The target is a DUF3990 domain-containing protein, possibly a single domain of it. The site is a helical surface bordered by loops, mixing hydrophobic and aromatic side chains with many charged ones, most of them positive.

The target sequence: MNVLAFHGTGLSNYENIVKTKSFSFKRRDDHWLGNGVYFFVDDFERAKRWAEGNRPDKNTAPVVIETKFEFKQGELLDLDKSDGLKKLNDFARNFKTELQRKRVLINNTDEHKFHCKLLDAFVYRNKKYKAVCRTMNSSGNPVIGASGFVPLAKQLNIVEANIINICGLKLHSV

The starting design, a 74-residue minibinder: SRLKFTKLYSKRVRNRDSGNRYNVEVYRMGDDDDDDDEDQKEIVILNLDDPDNDLDMIFTDDKDEIESIIDELR

In silico complex, binder last:
């Protein structure tokens, strides 16, 4: 299964990725699809807007990194599909049950924090998966155009960063 | 197979600067089928952050990383 992916960032961050031959990320407790390297699927313009507004190095130019991924059967957890979502739901039920049995308090004050823990546990337990994807609403107050349709974005989290082909990255100026 | 947490140890830690108390619990995340997966060292760190009531979990099999996390809470 071939996936075309785009990552919005700053020019200095791109140069560091090439120099170190490593796509690093900062570990957080609130990533929606768990910890890893995030891309937009098939949507250059979403990655461009991200780079313009949210790039980590604001004092260098915004850029978009293009790459492709090839996933073997069972390497991609696609939460837009019923079978992918069922696997995560079955794991989540067991995960919650075990936390309760150990009397560990589950705090759901931030939905992103729970989802991050769940996905991190899932991929740690199920190491065959190299990526997780899901179509997500735009965060904050999205601009709803004249059509009335809410903007969506398909996001891809690469949980195994070593599958990213650094030599094959294509850089786009914004 | 069903997910099973096996408790390895727990430790109470007091931060010297804030005075906050943390209960750090370490588990092995494995199966309930009695198989011993000693070749796969799955260690789960549960760090219960009392001020926010947030569950903080780190998934690692690196024992030096676990000790570093505990030291940072002090």
């Amino acid at each position: 299964m071939n996936v075309l992916a785009f990552h919005g960032t700053g020019l200095s961050n791109y140069e560091n990725i090439v120099k170190t031959k490593s796509f690093s990320f900062k570990r957080r407790d609130d990533h929606w699809l768990g910890n890893g390297v995030y891309f937009f699927v098939d949507d250059f313009e979403r990655a461009k807007r991200w780079a313009e507004g949210n790039r980590p190095d604001k004092n260098t130019a915004p850029v978009v990194i293009e790459t492709k991924f090839e996933f073997k059967q069972g390497e991609l957890l696609d939460l837009d599909k019923s079978d992918g979502l069922k696997k995560l739901n079955d794991f989540a039920r067991n995960f919650k049950t075990e936390l309760q049995r150990k009397r560990v308090l589950i705090n759901n004050t931030d939905e992103h924090k729970f989802h991050c823990k769940l996905l991190d546990a899932f991929v740690y337990r199920n190491k065959k998966y190299k990526a997780v994807c899901r179509t997500m609403n735009s965060s904050g107050n999205p601009v709803i155009g004249a059509s009335g349709f809410v903007p969506l974005a398909k996001q891809l989290n690469i949980v195994e960063a070593n599958i990213i082909n650094i030599c094959g990255l294509k850089l786009h100026s914004v | 197979s069903r997910l099973k947490f096996t408790k390895l140890y727990s430790k109470r830690v007091r931060n010297r600067d804030s005075g906050n108390r943390y209960n750090v619990e370490v588990y092995r995340m494995g199966d309930d089928d009695d198989d011993d997966d000693e070749d796969q060292k799955e260690i789960v760190i549960l760090n219960l952050d009392d001020p926010d009531n947030d569950l903080d979990m780190i998934f690692t099999d690196d024992k030096d990383e676990i000790e570093s996390i505990i030291d940072e809470l002090r």

Every structure and binding outcome here comes from computational prediction rather than measurement. All edits are to the binder, and each candidate is made from the running best and compared with it. Residues numbered above 74 always belong to the target.

Where does Asp54Tyr + Leu55Tyr belong: stronger binder, weaker binder or no change? Essentially no predicted change, so the starting design remains the running best. In this binder loop, position 54 trades a salt bridge with target Lys113 for packing on Ile106. Position 55 gives up its contact with Val104 and its backbone hydrogen bond to Lys117. The pose shifts, and new contacts from binder Asp37 and Gln40 to target Arg125 may offset the losses.

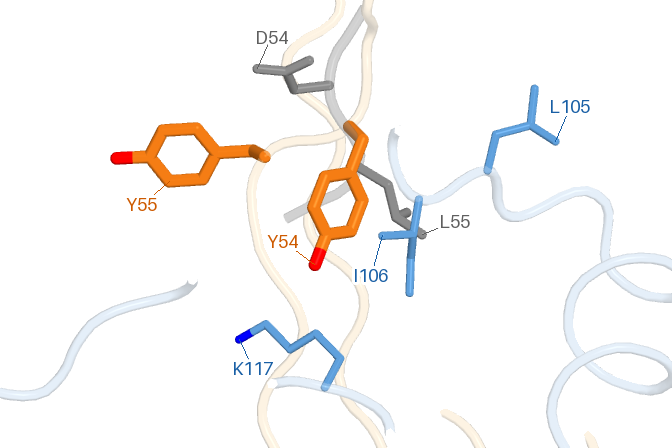
Asp54Tyr + Leu55Tyr near target Leu105, Ile106 and Lys117, with the old binder laid onto the new pose, old side chains in gray, new ones in orange and target residues in blue. Dashes in these pictures mark polar contacts in a single prediction; the discussion ignores those that don't recur across predictions.

Is Phe5Leu cause for worry, or for hope? It is predicted to enhance binding and becomes the running best. On the binder's first strand, Phe5 lies against target Phe95, Glu98, Leu99 and Lys102. Leucine lets go of Phe95 and Leu99 but keeps both packing and backbone hydrogen bonds with Glu98 and Lys102. The contacts alone do not explain the gain, though a smaller side chain may let the strand settle more easily against the helix.

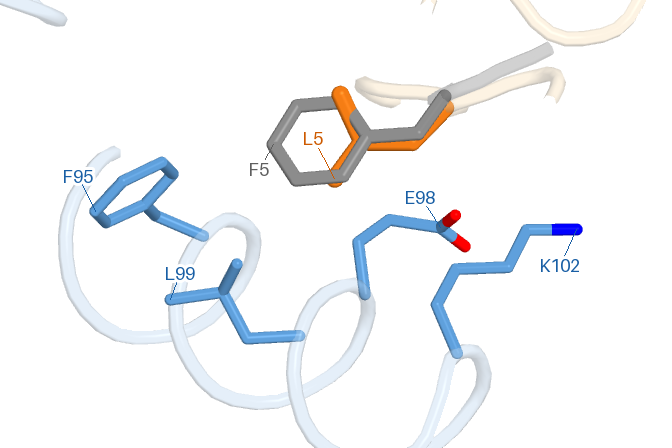
Phe5Leu beside target Phe95, Glu98, Leu99 and Lys102.

Would Leu3Phe + Glu42Asp strengthen the binder's grip? Yes, the predicted grip strengthens, and both edits carry forward. In the binder's opening loop, Phe3 keeps leucine's contacts with target Phe91, Asn94, Phe95 and Arg125 and adds a backbone hydrogen bond to Asn94. On the third strand, Asp42 preserves a backbone hydrogen bond to Tyr124. An aromatic ring plausibly suits the target's phenylalanines, but the gain belongs to the pair.

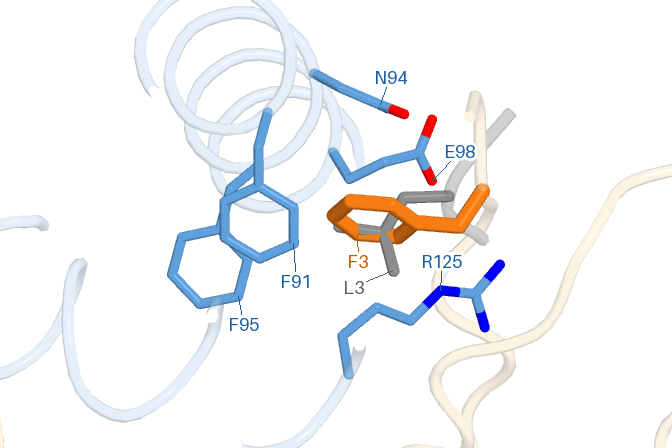
Leu3Phe among target Phe91, Asn94, Phe95, Glu98 and Arg125.

Does Phe3Pro + Asp56Glu make a better or a worse binder? A far worse one by prediction, with no reliable pose, so it is discarded. Proline removes the ring that lay against target Phe91 and Phe95, and its constrained backbone could disrupt the hydrogen bond to Asn94. On the fourth strand, Glu56 keeps the charge that paired aspartate with Lys117 but extends its reach. Proline is the likelier culprit, although neither edit is tested alone.

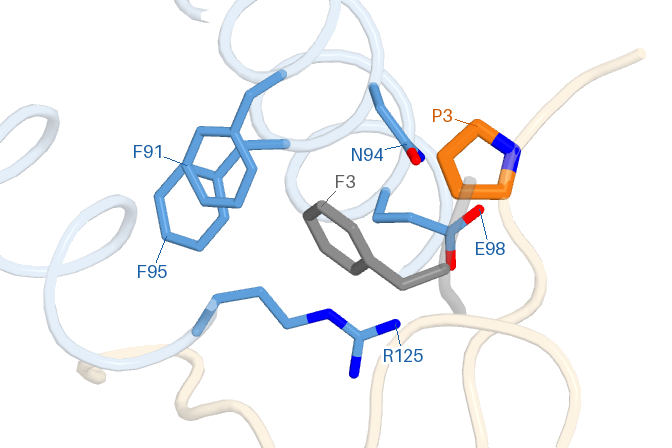
Phe3Pro near target Phe91, Asn94, Phe95 and Arg125, with the variant laid onto the earlier design's pose.

How does binding shift, if at all, with Lys41Glu? It hardly shifts in the prediction, and the running best stands. Lys41, on the third strand, rests against target Tyr124, whereas glutamate finds no lasting partner. Neighboring binder Asp42 also loses its backbone hydrogen bond to Tyr124. Both contacts appear dispensable in this design.

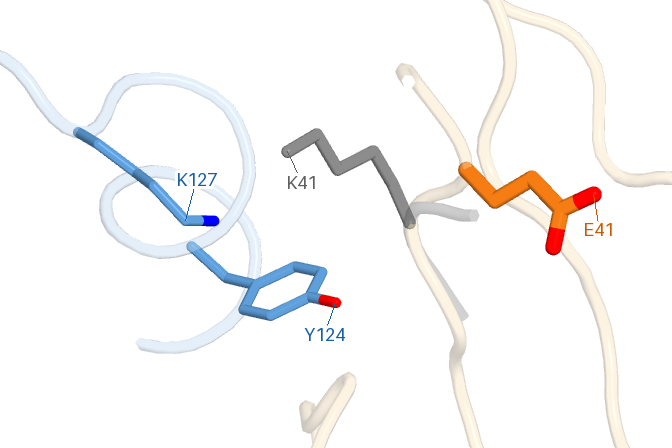
Lys41Glu near target Tyr124 and Lys127.

Is Thr60Ile stronger, weaker or unchanged? It is predicted to be weaker and is dropped. Thr60, on the fourth strand, forms a backbone hydrogen bond with target Tyr124, while isoleucine makes no persistent contact. Both side chains branch close to the backbone, so losing the hydroxyl or adding bulk may be what unsettles this spot.

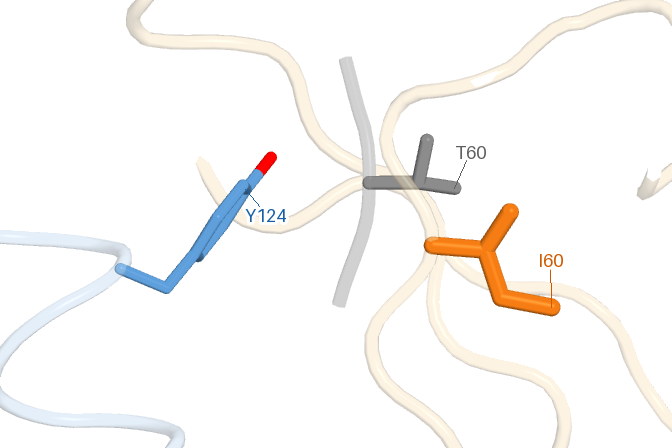
Thr60Ile beside target Tyr124.

Should Ile58Arg + Phe59Tyr be feared or welcomed? Binding is expected to improve, and this candidate becomes the running best. Both positions lie on the fourth strand. Tyr59 retains phenylalanine's packing on target Asp120, Ala121 and Tyr124 and adds a hydrogen bond to the backbone of Lys117, presumably through its hydroxyl. Ile58 only grazes target Arg27, whereas Arg58 packs against it. The like charges are a potential cost, but arginines can stack their flat ends together. Either edit could supply the gain.

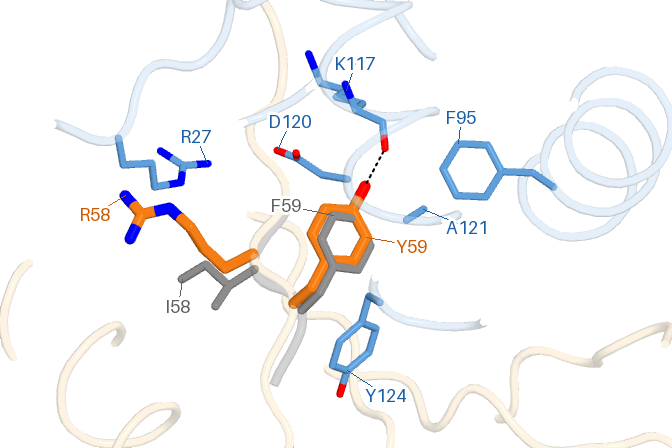
Ile58Arg + Phe59Tyr with target Arg27, Lys117, Asp120, Ala121 and Tyr124.

Would Phe3Leu + Arg58Ile tighten the binder's hold? No, the modelled hold weakens, and neither reversion is kept. Leu3 still touches target Phe91, Phe95 and Arg125, but loses packing on Asn94 and Glu98 and the backbone hydrogen bond to Asn94. Ile58 again scarcely reaches target Arg27. Contact thins at both positions, so the decline cannot be assigned to just one.

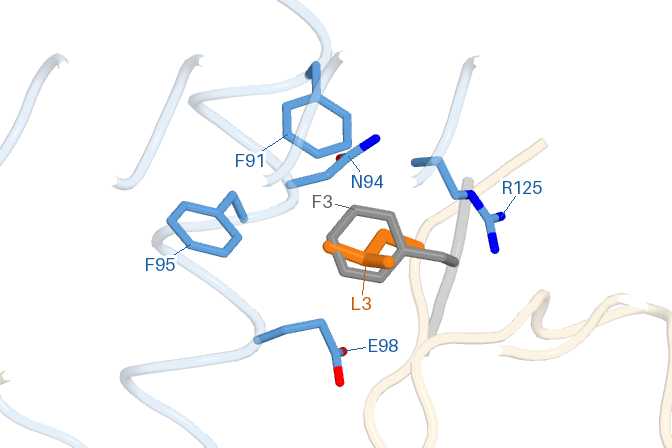
Phe3Leu near target Phe91, Asn94, Phe95, Glu98 and Arg125.

Is the binder better or worse with Asp42Asn + Thr60Val? Much worse, according to the prediction, and the candidate is set aside. Asn42 loses aspartate's charge and its backbone hydrogen bond to target Tyr124. Val60 keeps its own bond to Tyr124, and a few contacts even appear elsewhere, so the contacts hardly account for so large a fall. Valine, like isoleucine, lacks threonine's hydroxyl, which hints that position 60 prefers a polar side chain.

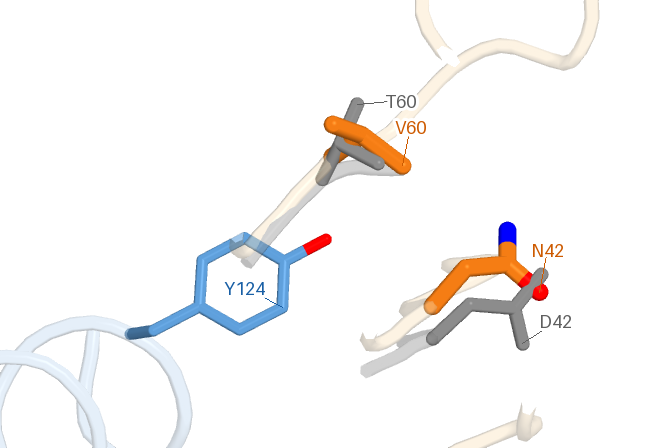
Asp42Asn + Thr60Val around target Tyr124.

What shift in binding, if any, follows Asp31Phe? Predicted binding shifts sharply downward, no dependable pose emerges, and the edit is rejected. Asp31 sits in a highly acidic binder loop and forms a salt bridge with target Arg125. Phenylalanine cannot replace that pairing, and a large hydrophobic ring probably suits such a polar loop poorly.

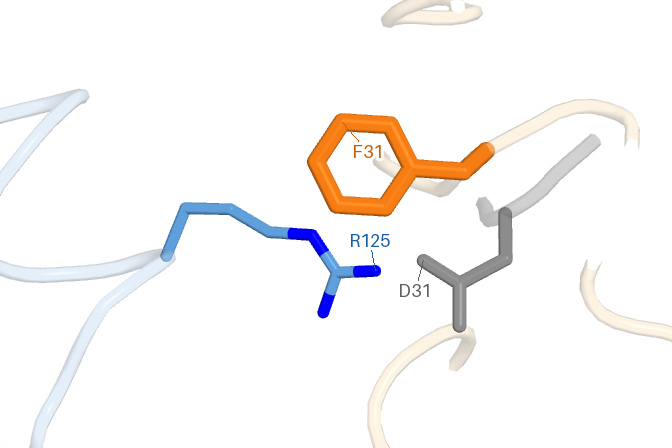
Asp31Phe near target Arg125.

Which describes Lys4Ile + Asp42Glu: stronger, weaker or no change? Far weaker in the model, so the running best stays. In the opening loop, Lys4 lies against target Glu98, a contact that isoleucine does not maintain. The binder adopts a different pose, in which Glu42 loses the backbone bond to Tyr124 and pairs with Arg125 but also approaches the like-charged Glu98. Earlier designs accommodate Glu42, so the loss of lysine or the combination may be responsible.

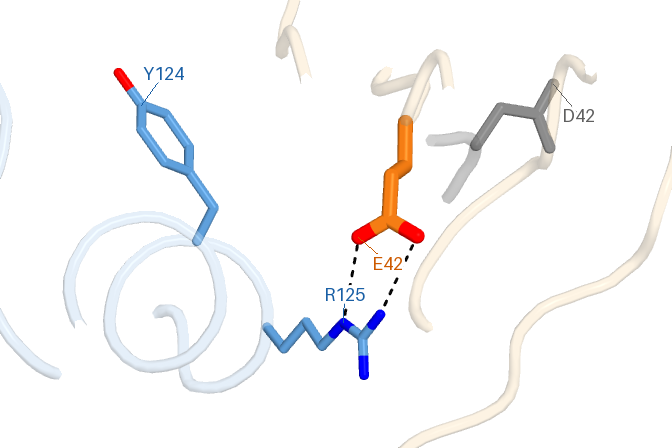
Asp42Glu near target Tyr124 and Arg125.

Is there reason for concern about Asp42Met + Leu55Val? No, predicted binding improves, and both edits join the running best. Position 42 exchanges its backbone bond with target Tyr124 for packing on Leu99, a natural partner for flexible, nonpolar methionine. Val55 keeps the loop's backbone hydrogen bond to Lys117. Elsewhere, binder Met29 and Gln40 gain contact with Tyr124, while Asp54 loses its salt bridge to Lys113. The new hydrophobic contact is a plausible source of the gain, though it is not isolated.

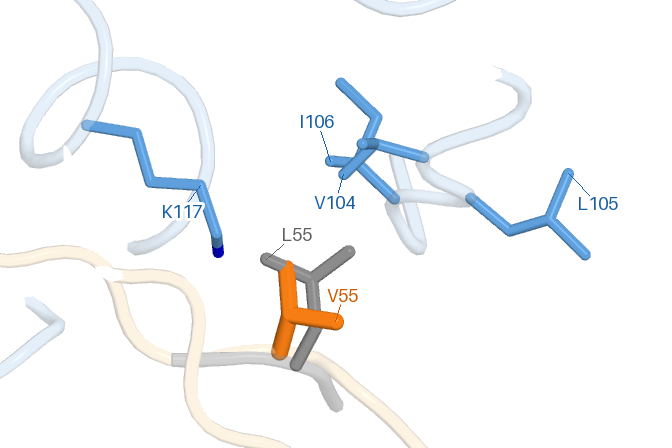
Leu55Val near target Val104, Leu105, Ile106 and Lys117.

Would Met57Gln + Tyr59Lys give a firmer grip? No, the computed grip is far weaker, with no trustworthy pose, and the pair is discarded. Met57 packs on target Leu99 and Lys117 and makes a backbone hydrogen bond to target Arg27, while Tyr59 covers Asp120, Ala121 and Tyr124. The edits put a polar amide and a positive charge in their place, probably stripping the fourth strand of its hydrophobic face.

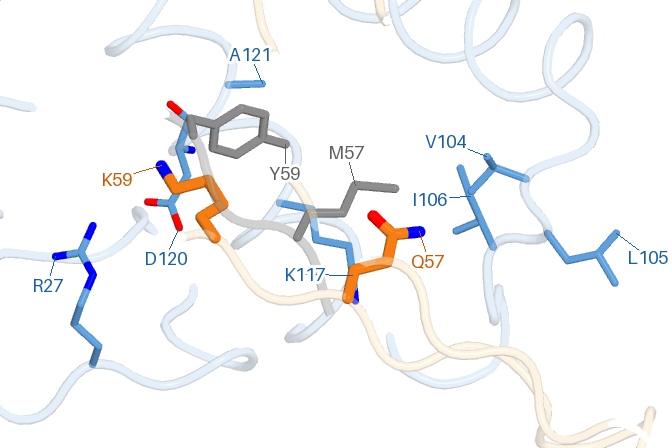
Met57Gln + Tyr59Lys with target Arg27, Val104, Lys117, Asp120 and Ala121.

Does Asp54Glu leave a better or a worse binder? Neither: predicted binding stays comparable, and Asp54 is retained. In the running best, this loop aspartate hydrogen-bonds to the backbone of target Asn107 and pairs with Lys117. The longer glutamate still touches Asn107, but loses that hydrogen bond and pairs with Lys113 instead. One lysine seems about as good a partner as the other.

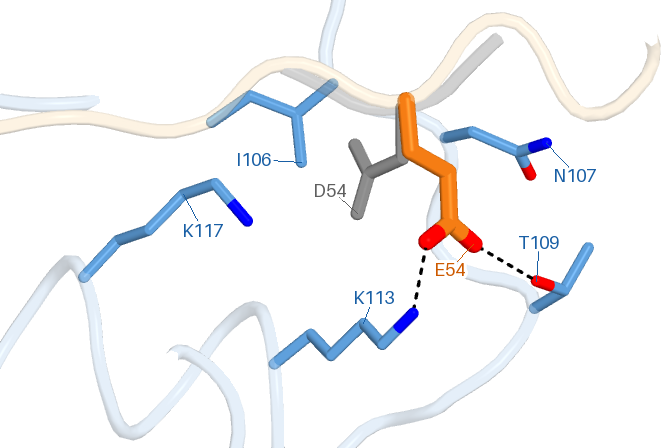
Asp54Glu among target Ile106, Asn107, Thr109, Lys113 and Lys117.

Which way, if either, does Lys4His + Gln40Glu move binding? It does not move appreciably in the prediction, and neither edit is adopted. His4 only brushes target Glu98, where lysine packs against it. In the loop before the third strand, Glu40 keeps glutamine's contact with Tyr124 and replaces a hydrogen bond to Arg125 with salt bridges to Arg125 and Lys127. These may be offset by losses elsewhere, or add little because water competes for surface charges.

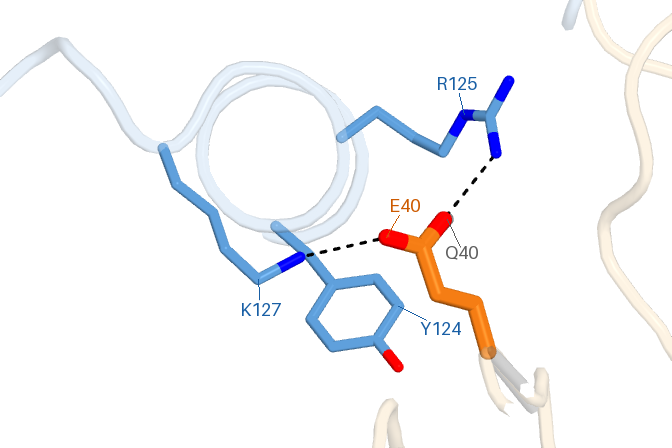
Gln40Glu beside target Tyr124, Arg125 and Lys127.

Does Phe3Leu + Met57Leu count as stronger, weaker or unchanged? About unchanged by prediction, so the running best holds. Leu3 loses packing on target Asn94 and Glu98 but this time keeps the backbone hydrogen bond to Asn94. Leu57 loses Leu99 while preserving the contacts with target Arg27 and Lys117. Both positions seem to tolerate leucine here, which suggests that the earlier decline with Phe3Leu + Arg58Ile involves position 58 or the lost bond to Asn94.

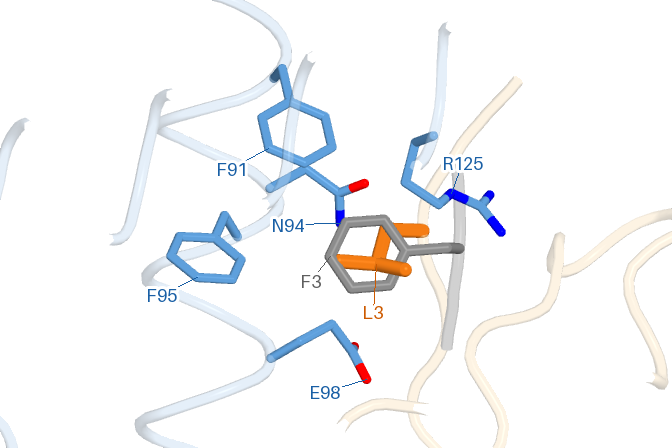
Phe3Leu against target Phe91, Asn94, Phe95, Glu98 and Arg125.

The best design overall is the candidate made with Asp42Met + Leu55Val. Relative to the start, it carries Leu3Phe + Phe5Leu + Glu42Met + Leu55Val + Ile58Arg + Phe59Tyr. It is predicted to bind far better, with a confidently modelled interface.

Its sequence: SRFKLTKLYSKRVRNRDSGNRYNVEVYRMGDDDDDDDEDQKMIVILNLDDPDNDVDMRYTDDKDEIESIIDELR

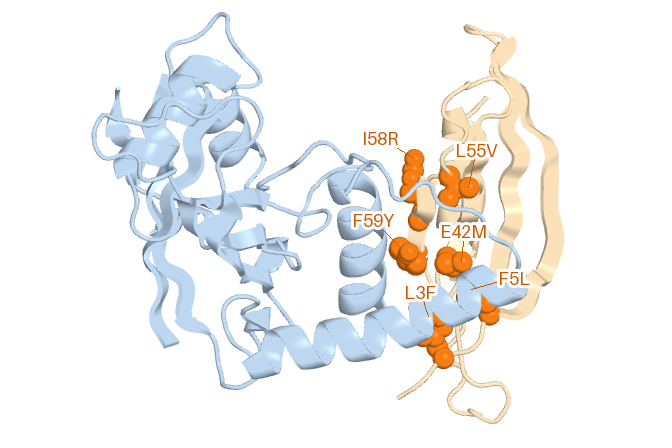
The whole final complex, with the target in pale blue, the binder in pale orange and side chains that differ from the start as orange spheres.

For this target, the predictions favor hydrophobic packing supported by backbone hydrogen bonds. Binder position 3 suits phenylalanine, or in some settings leucine, against target Phe91 and Phe95, while position 5 prefers leucine to phenylalanine beside Glu98 and Lys102. Methionine at 42 reaches Leu99. The fourth strand carries much of the rest: methionine or leucine at 57 against Lys117, arginine at 58 against target Arg27, tyrosine at 59 over Ala121 and Tyr124, and threonine at 60. Most of these preferences come from paired edits and remain inferences.

The predictions disfavor hydrophobic replacements for Thr60 and phenylalanine in place of Asp31, even though Asp31 is not among the final design's contacts. Proline at 3, isoleucine at 4 and polar replacements at both 57 and 59 also merit avoiding, each having appeared in a sharply poorer pair. Positions 40, 41 and 54 are more forgiving, and new salt bridges at 40 or 54 bring no clear predicted gain.